# Side-chain swaps in a minibinder against type II secretion system protein I

The target, type II secretion system protein I from Candidatus Hamiltonella defensa: MIALSILSLTAVMILEFKENQIRNLSILEEKMQAGWVADNQLALLKLAHSEQKPGPHNGKVMMGKRIWYWRVQLLPEERLLQAIDLDVSLHPDFSVLSASIRTYLSVSDKPNRGNLY

The starting binder, 77 residues long: SSSRALLFIDENGNLYIADLETGKVYISEDKDLADKYLSIKEGETIEVTVTLEGKKFLLTITARDGMVDAELQELNN

In silico complex, binder last:
């Protein structure tokens, strides 16, 4: 009786542990893909800026057989720094963010663009 | 002679094509191409001749292993 109860509790605990590992792997994969999207978009926006192309503030890209949505927000410029937020989501309304990167770019002493756009 | 490229769709539905070897960025307003990119299936390869800034290119888009890779090759006779 007691030995059977211990085996049953142990089996439940093992099943719960395995379910948690599977869930954690799915979350990690999603975060890795979102991170790749964020890194690529930051690089692409910098390239578009250097080519004097329009700097889009949002859009979408294919990664991991899914459409990812991204948006760029420029925060108010400080004298020496420009803060840039890049958000990545699987939802077009950005209700749940899969990645968000805030980065700071130094602003040149001389007045010029100095930003992604 | 082909360059790797990165692709994204802007807020207007235009396809941006960034040539990673030259640093050039092109914009395509071909909506059919953009739709093909967004609906590409695993194992599919799309080859399209596009005119970008007055030059002809072969754009190759490949979906493999969950990745979508692009190559851009300028066409000369």
């Amino acid at each position: 009786m007691i030995a059977l109860s211990i085996l049953s509790l142990t089996a439940v605990m093992i099943l719960e542990f395995k379910e948690n590992q599977i869930r954690n792997l799915s979350i990690l994969e999603e975060k890795m893909q979102a991170g790749w999207v964020a890194d690529n978009q930051l690089a692409l926006l910098k390239l578009a800026h250097s080519e004097q192309k329009p700097g889009p503030h949002n859009g979408k890209v294919m990664m991991g057989k899914r459409i990812w949505y991204w948006r760029v927000q420029l925060l108010p410029e400080e004298r020496l720094l420009q803060a840039i937020d890049l958000d990545v989501s699987l939802h077009p309304d950005f209700s749940v963010l899969s990645a968000s990167i805030r980065t700071y770019l130094s602003v040149s002493d001389k007045p010029n663009r100095g930003n992604l756009y | 002679s082909s360059s790797r490229a990165l692709l994204f769709i802007d807020e207007n539905g235009n396809l941006y094509i960034a040539d990673l070897e030259t640093g050039k960025v092109y914009i395509s307003e071909d909506k059919d191409l953009a739709d093909k990119y967004l609906s590409i299936k695993e194992g599919e390869t799309i080859e399209v001749t596009v005119t970008l800034e007055g030059k002809k290119f072969l754009l190759t888009i490949t979906a493999r292993d969950g990745m979508v890779d692009a190559e851009l090759q300028e066409l000369n006779n």

The target site combines a helical face bearing N40, Q41 and L44 with a strand running from N58 to M63 and the loops at either end. Every structure and binding effect described here is computed, not measured. Each trial makes one or two swaps in the binder's best version so far, called the parent.

## Trial 1: I9T

Problem: I9, in the binder's first strand, pairs backbones with target K60 and rests against it. On a budget that covers only improvements, does I9T qualify?

Solution: It qualifies; predicted binding rises, and this becomes the parent. T9 keeps the pairing and adds a hydrogen bond to that backbone, although binder F8 loses target Q41, P56 and V61. A smaller side chain may suit the closely paired strands.

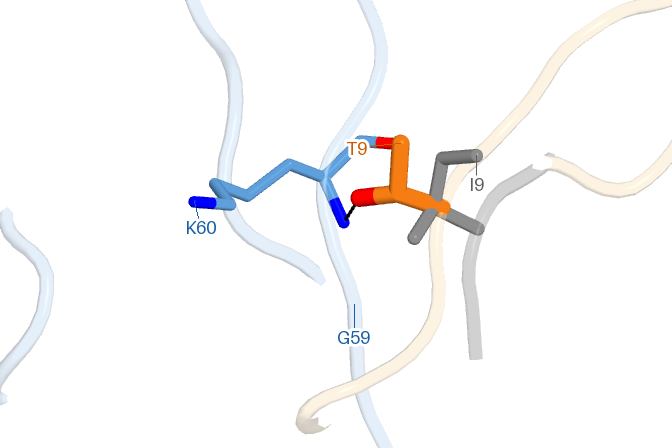
I9T beside target G59 and K60, with the old side chain gray, the new one orange and target residues blue. In every panel, a dashed line is a polar contact in that particular model; some don't hold up in repeat predictions, and the text doesn't count them.

## Trial 2: F8I and Y37L

Problem: Binder F8 touches target L44 and W70, while helical Y37 lies against target M62 and hydrogen-bonds to its backbone. What do F8I and Y37L mean for engagement?

Solution: Much weaker engagement is predicted, with no reliable bound arrangement. Leucine lacks tyrosine's hydroxyl, but either swap could be responsible.

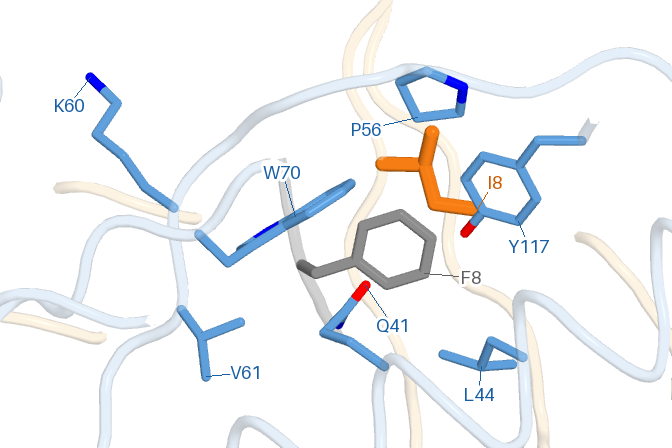
F8I laid onto the parent's pose, near target Q41, L44 and W70.

## Trial 3: V68I

Problem: V68, in the binder's sixth strand, grazes target M62. Is V68I worth synthesizing for tighter binding?

Solution: No, it is predicted to bind far worse, and its placement is uncertain. There may be no room for an extra carbon.

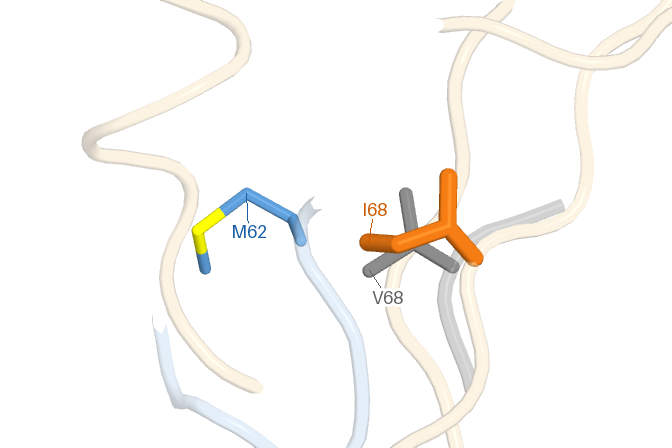
V68I beside target M62.

## Trial 4: A18I and G66A

Problem: Binder strand residue A18 just reaches target L44, and loop residue G66 shares a backbone hydrogen bond with target G64. Should A18I with G66A be avoided?

Solution: Yes, predicted binding drops. I18 now presses against target L44, and A66 keeps its bond while leaning on target G64. These added contacts do not explain the loss.

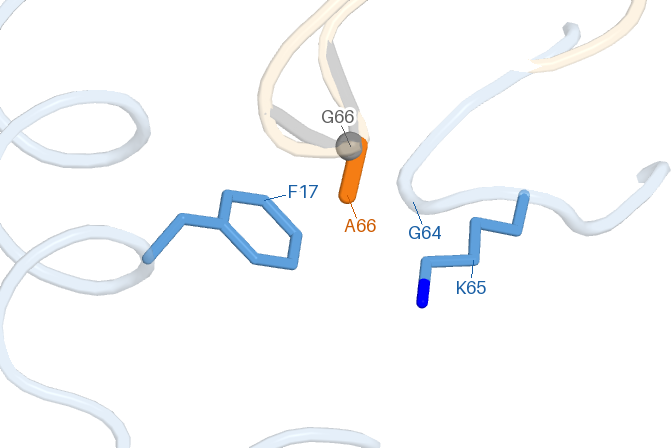
G66A near target F17, G64 and K65, with the parent laid onto the new pose.

## Trial 5: Y16V

Problem: Y16, in the binder's second strand, rests on target P56. Does Y16V earn a place in the budget?

Solution: It doesn't; predicted binding is about flat, so the parent stays. V16 makes no lasting contact, but binder F8 gains target Q41, and binder E11 gains target P56 and H57, perhaps compensating.

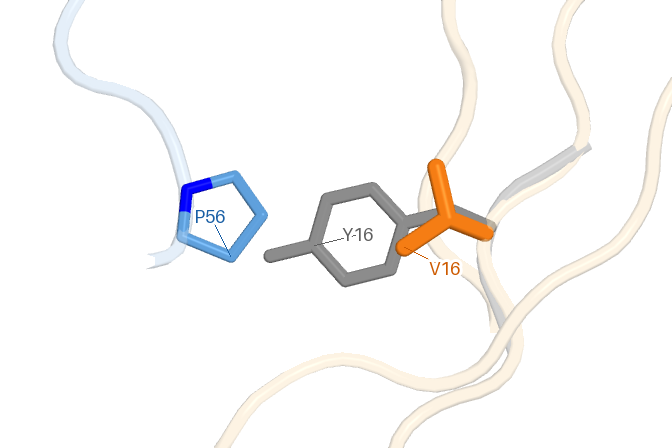
Y16V beside target P56.

## Trial 6: T9W

Problem: Binder T9 hydrogen-bonds to the backbone of target K60. How does T9W affect engagement?

Solution: Weaker engagement is expected. W9 keeps the backbone pairing and touches target K60 and V61, but binder Y37 loses its hydrogen bond, and binder L38 and E42 lose packing. The bulky ring may shift the fit.

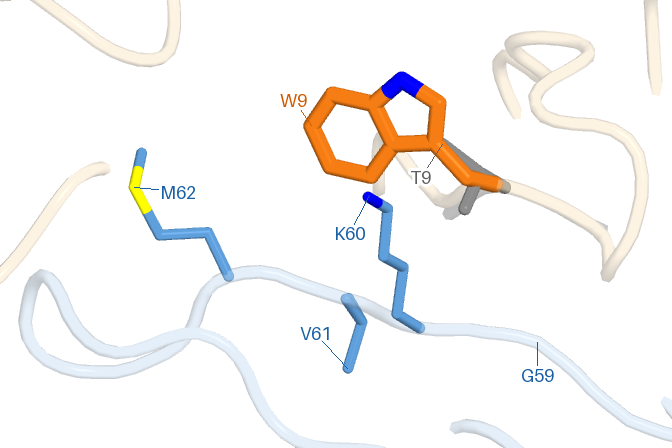
T9W beside target G59 through M62.

## Trial 7: Y16S and E42V

Problem: Binder Y16 contacts target P56, and loop residue E42 contacts target K65. Is Y16S with E42V worth making?

Solution: No, predicted binding is far worse, and no convincing complex emerges. Since Y16V is tolerated, suspicion falls on removing the acid beside a lysine, though neither swap is isolated.

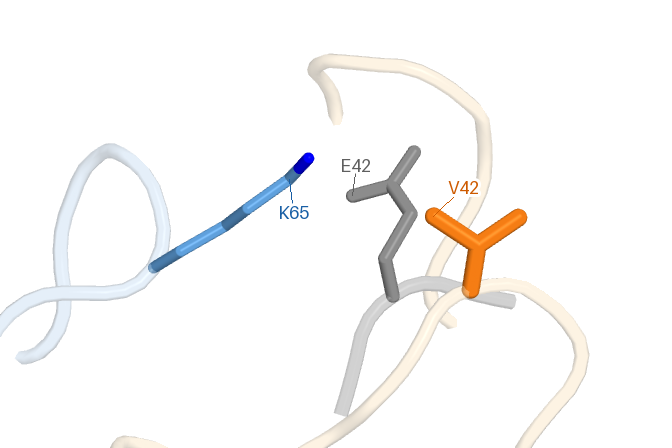
E42V laid onto the parent's pose, beside target K65.

## Trial 8: T9V and G66H

Problem: Binder T9 and G66 hydrogen-bond to the backbones of target K60 and G64, respectively. Should T9V with G66H be avoided?

Solution: No, the pair boosts predicted binding, and both swaps carry forward. V9 retains only the backbone pairing. H66 keeps its backbone bond, hydrogen-bonds to target E29 and lies against target K65. That added reach plausibly helps, but the credit cannot be divided.

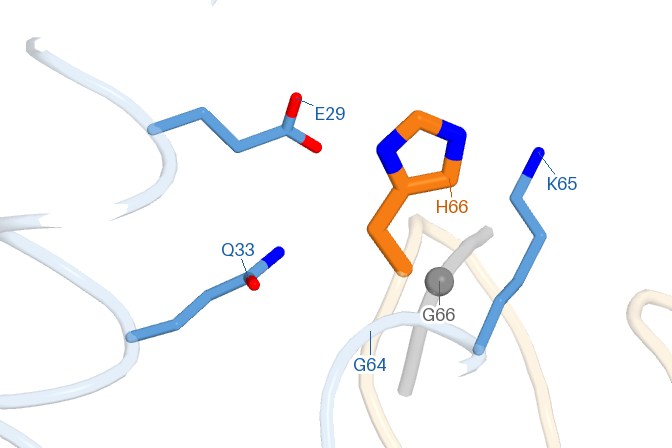
G66H among target E29, Q33, G64 and K65.

## Trial 9: L6I

Problem: L6, in the binder's first strand, meets N40 and L44 on the target helix. Does L6I qualify as an improvement?

Solution: It doesn't; computed binding goes down. I6 keeps target N40 but loses L44, suggesting that branching nearer the backbone cannot span both.

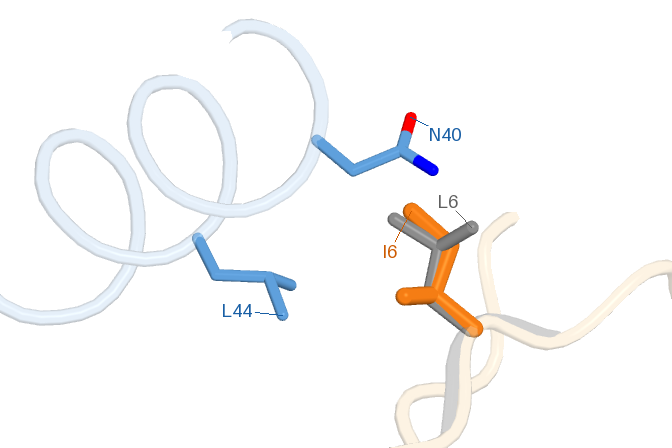
L6I beside target N40 and L44.

## Trial 10: Y37S and H66G

Problem: Binder Y37 holds target M62, while binder H66 contacts target E29, G64 and K65. What follows from Y37S with H66G?

Solution: Predicted engagement is much weaker. S37 scarcely reaches target M62, and G66 keeps only its backbone bond to target G64. Shortening both residues probably removes two supports at once.

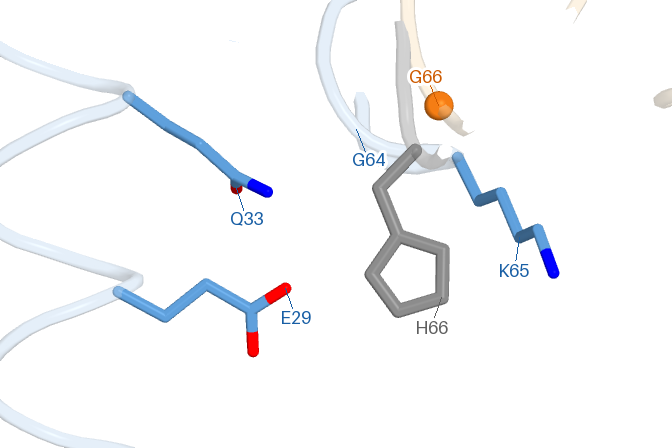
H66G among target E29, Q33, G64 and K65.

## Trial 11: E11N

Problem: Binder loop residue E11 lies against target N58. Does E11N merit synthesis?

Solution: No, it is expected to bind worse, even though N11 hydrogen-bonds to target N58. Glutamate's length or charge may matter more than that bond.

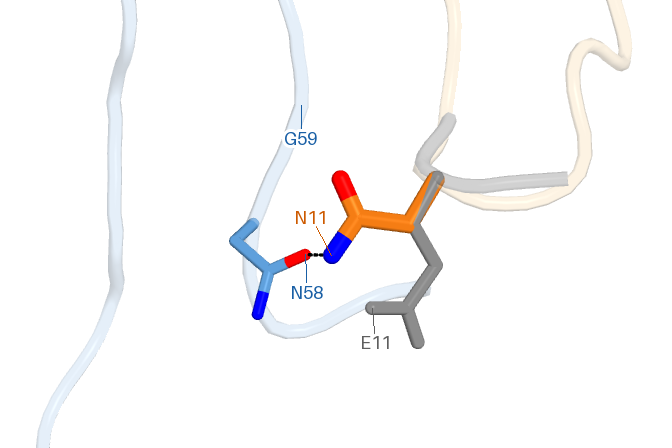
E11N beside target N58 and G59.

## Trial 12: Y37H and L38V

Problem: On the binder helix, Y37 engages target M62, and L38 nestles against target K60 and I67. Should Y37H with L38V be avoided?

Solution: Yes, predicted binding drops sharply, and the binder cannot be placed reliably. The shorter side chains may fail to reach the target, though their effects cannot be separated.

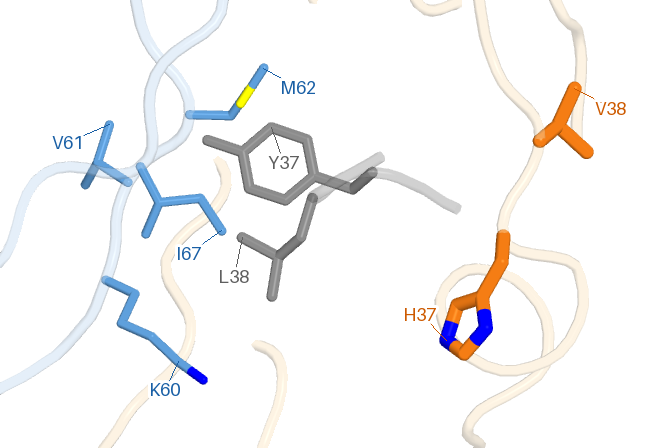
Y37H and L38V laid onto the parent's pose, near target K60, V61, M62 and I67.

## Trial 13: L38M

Problem: Binder L38 sits against target K60 and I67. Does L38M deserve the budget?

Solution: It doesn't; modelled binding falls steeply. M38 keeps both partners and adds target M62, while binder H66 loses its bond to target E29. Leucine's shape may position the binder better, though the contacts hardly explain so large a loss.

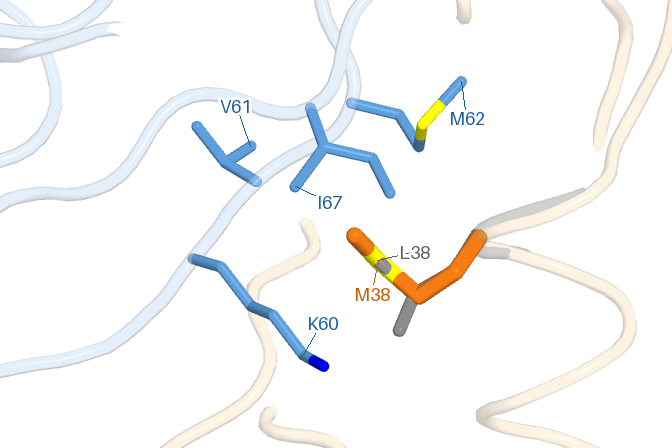
L38M near target K60, V61, M62 and I67.

## Trial 14: L7F

Problem: L7, in the binder's first strand, brushes target V61. What does L7F do to engagement?

Solution: Far weaker engagement is predicted. F7 makes the same faint contact, so the cause may be crowding within the binder.

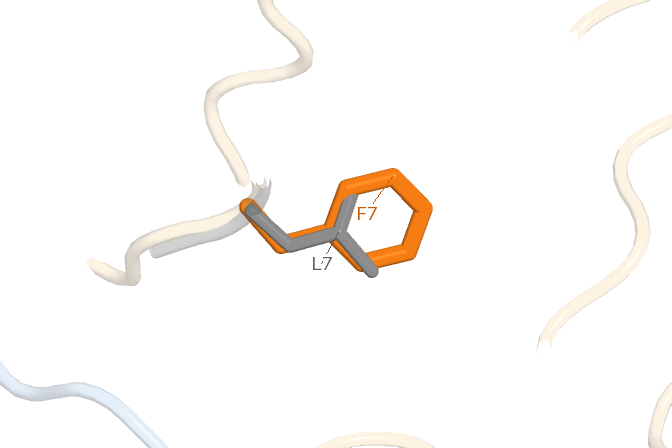
L7F, with no target residue close enough to be drawn.

## Trial 15: E42R

Problem: Binder E42 lies alongside target K65. Is E42R worth synthesizing?

Solution: No, predicted binding is much worse, with no dependable bound structure. Placing a positive charge beside the lysine probably causes repulsion.

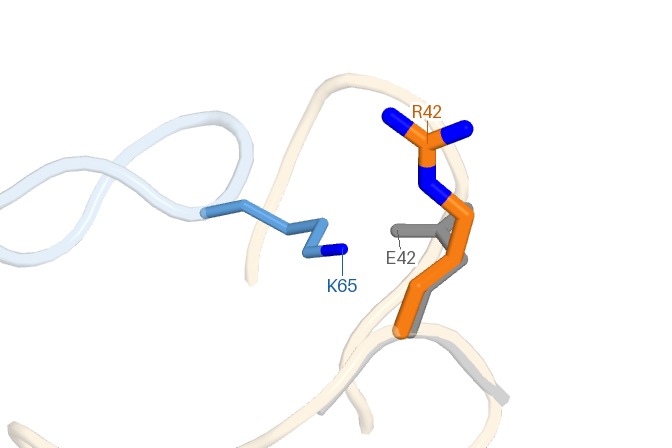
E42R beside target K65.

## Trial 16: G54N and H66G

Problem: Binder loop residue G54 has no stable target contact, whereas binder H66 meets target E29, G64 and K65. Should G54N with H66G be avoided?

Solution: Yes, computed binding drops. N54 finds no steady partner, and G66 retains only the backbone bond. Losing histidine's contacts is the likelier cause, although G54N could strain its loop.

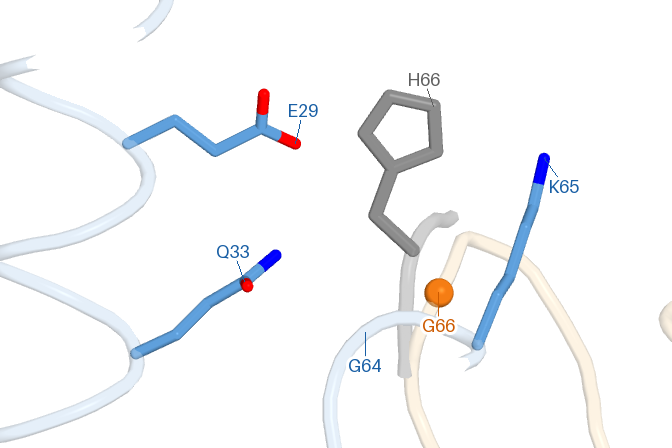
H66G near target E29, Q33, G64 and K65.

## Trial 17: I40L

Problem: Binder loop residue I40 presses against target M62. Does I40L qualify for the budget?

Solution: It doesn't; predicted binding goes down. L40 only skims the methionine, so isoleucine's branching appears to fill this space better.

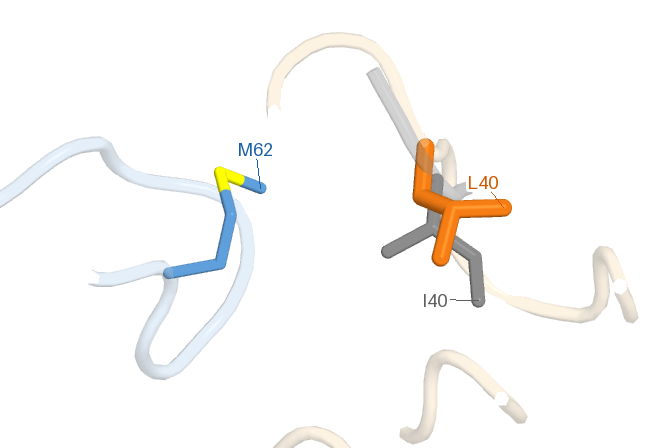
I40L beside target M62.

## Trial 18: F8T

Problem: F8, in the binder's first strand, contacts target L44, P56 and W70. What is the consequence of F8T for engagement?

Solution: Stronger engagement is predicted, and the swap is kept. T8 fits against target Q41, L44 and W70, and hydrogen-bonds to target Q41, W70 and the K60 backbone. Binder Y16 also gains target L44 and P54, and binder E11 pairs backbones with target N58. A small hydroxyl-bearing residue seems to satisfy polar groups that a phenyl ring cannot.

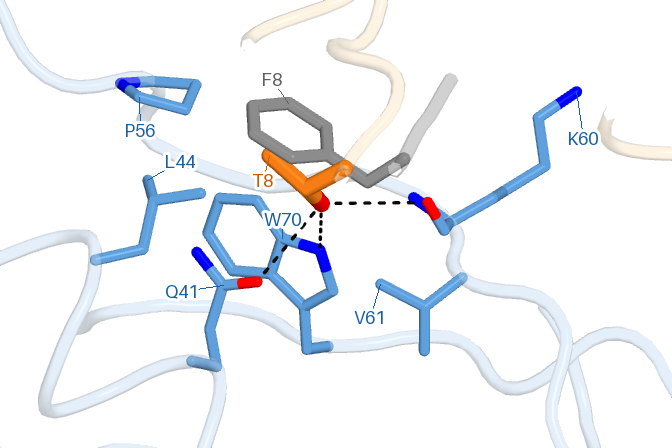
F8T among target Q41, L44, P56, K60, V61 and W70.

## What this target wants

The best design carries F8T, I9V and G66H, and is predicted to bind far better than the start, through a confidently modelled interface.

Its sequence: SSSRALLTVDENGNLYIADLETGKVYISEDKDLADKYLSIKEGETIEVTVTLEGKKFLLTITARDHMVDAELQELNN

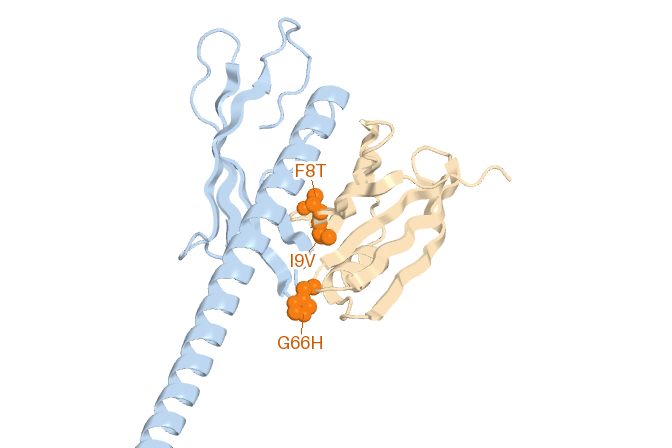
The final complex, with the target pale blue, the binder pale orange and side chains that differ from the start as orange spheres.

The predictions favor a binder that pairs backbones with target N58 and K60 and keeps its side chains compact there. Threonine at binder position 8 satisfies target Q41 and W70, while valine or threonine suits position 9. Binder L6 spans target N40 and L44, and glutamate does better than asparagine at 11.

Around target K60, M62 and I67, they favor binder Y37, L38, I40 and V68, where hydrophobic shape appears to matter and even conservative swaps cost predicted binding. Near target K65 they favor an acid at binder position 42 and, on the evidence of paired swaps, a histidine at 66 that reaches target E29.

The binder changes they disfavor are large aromatic rings at 7 or 9, a positive charge at 42, altered side-chain shape at 6, 38, 40 or 68, and probably any shortening of Y37.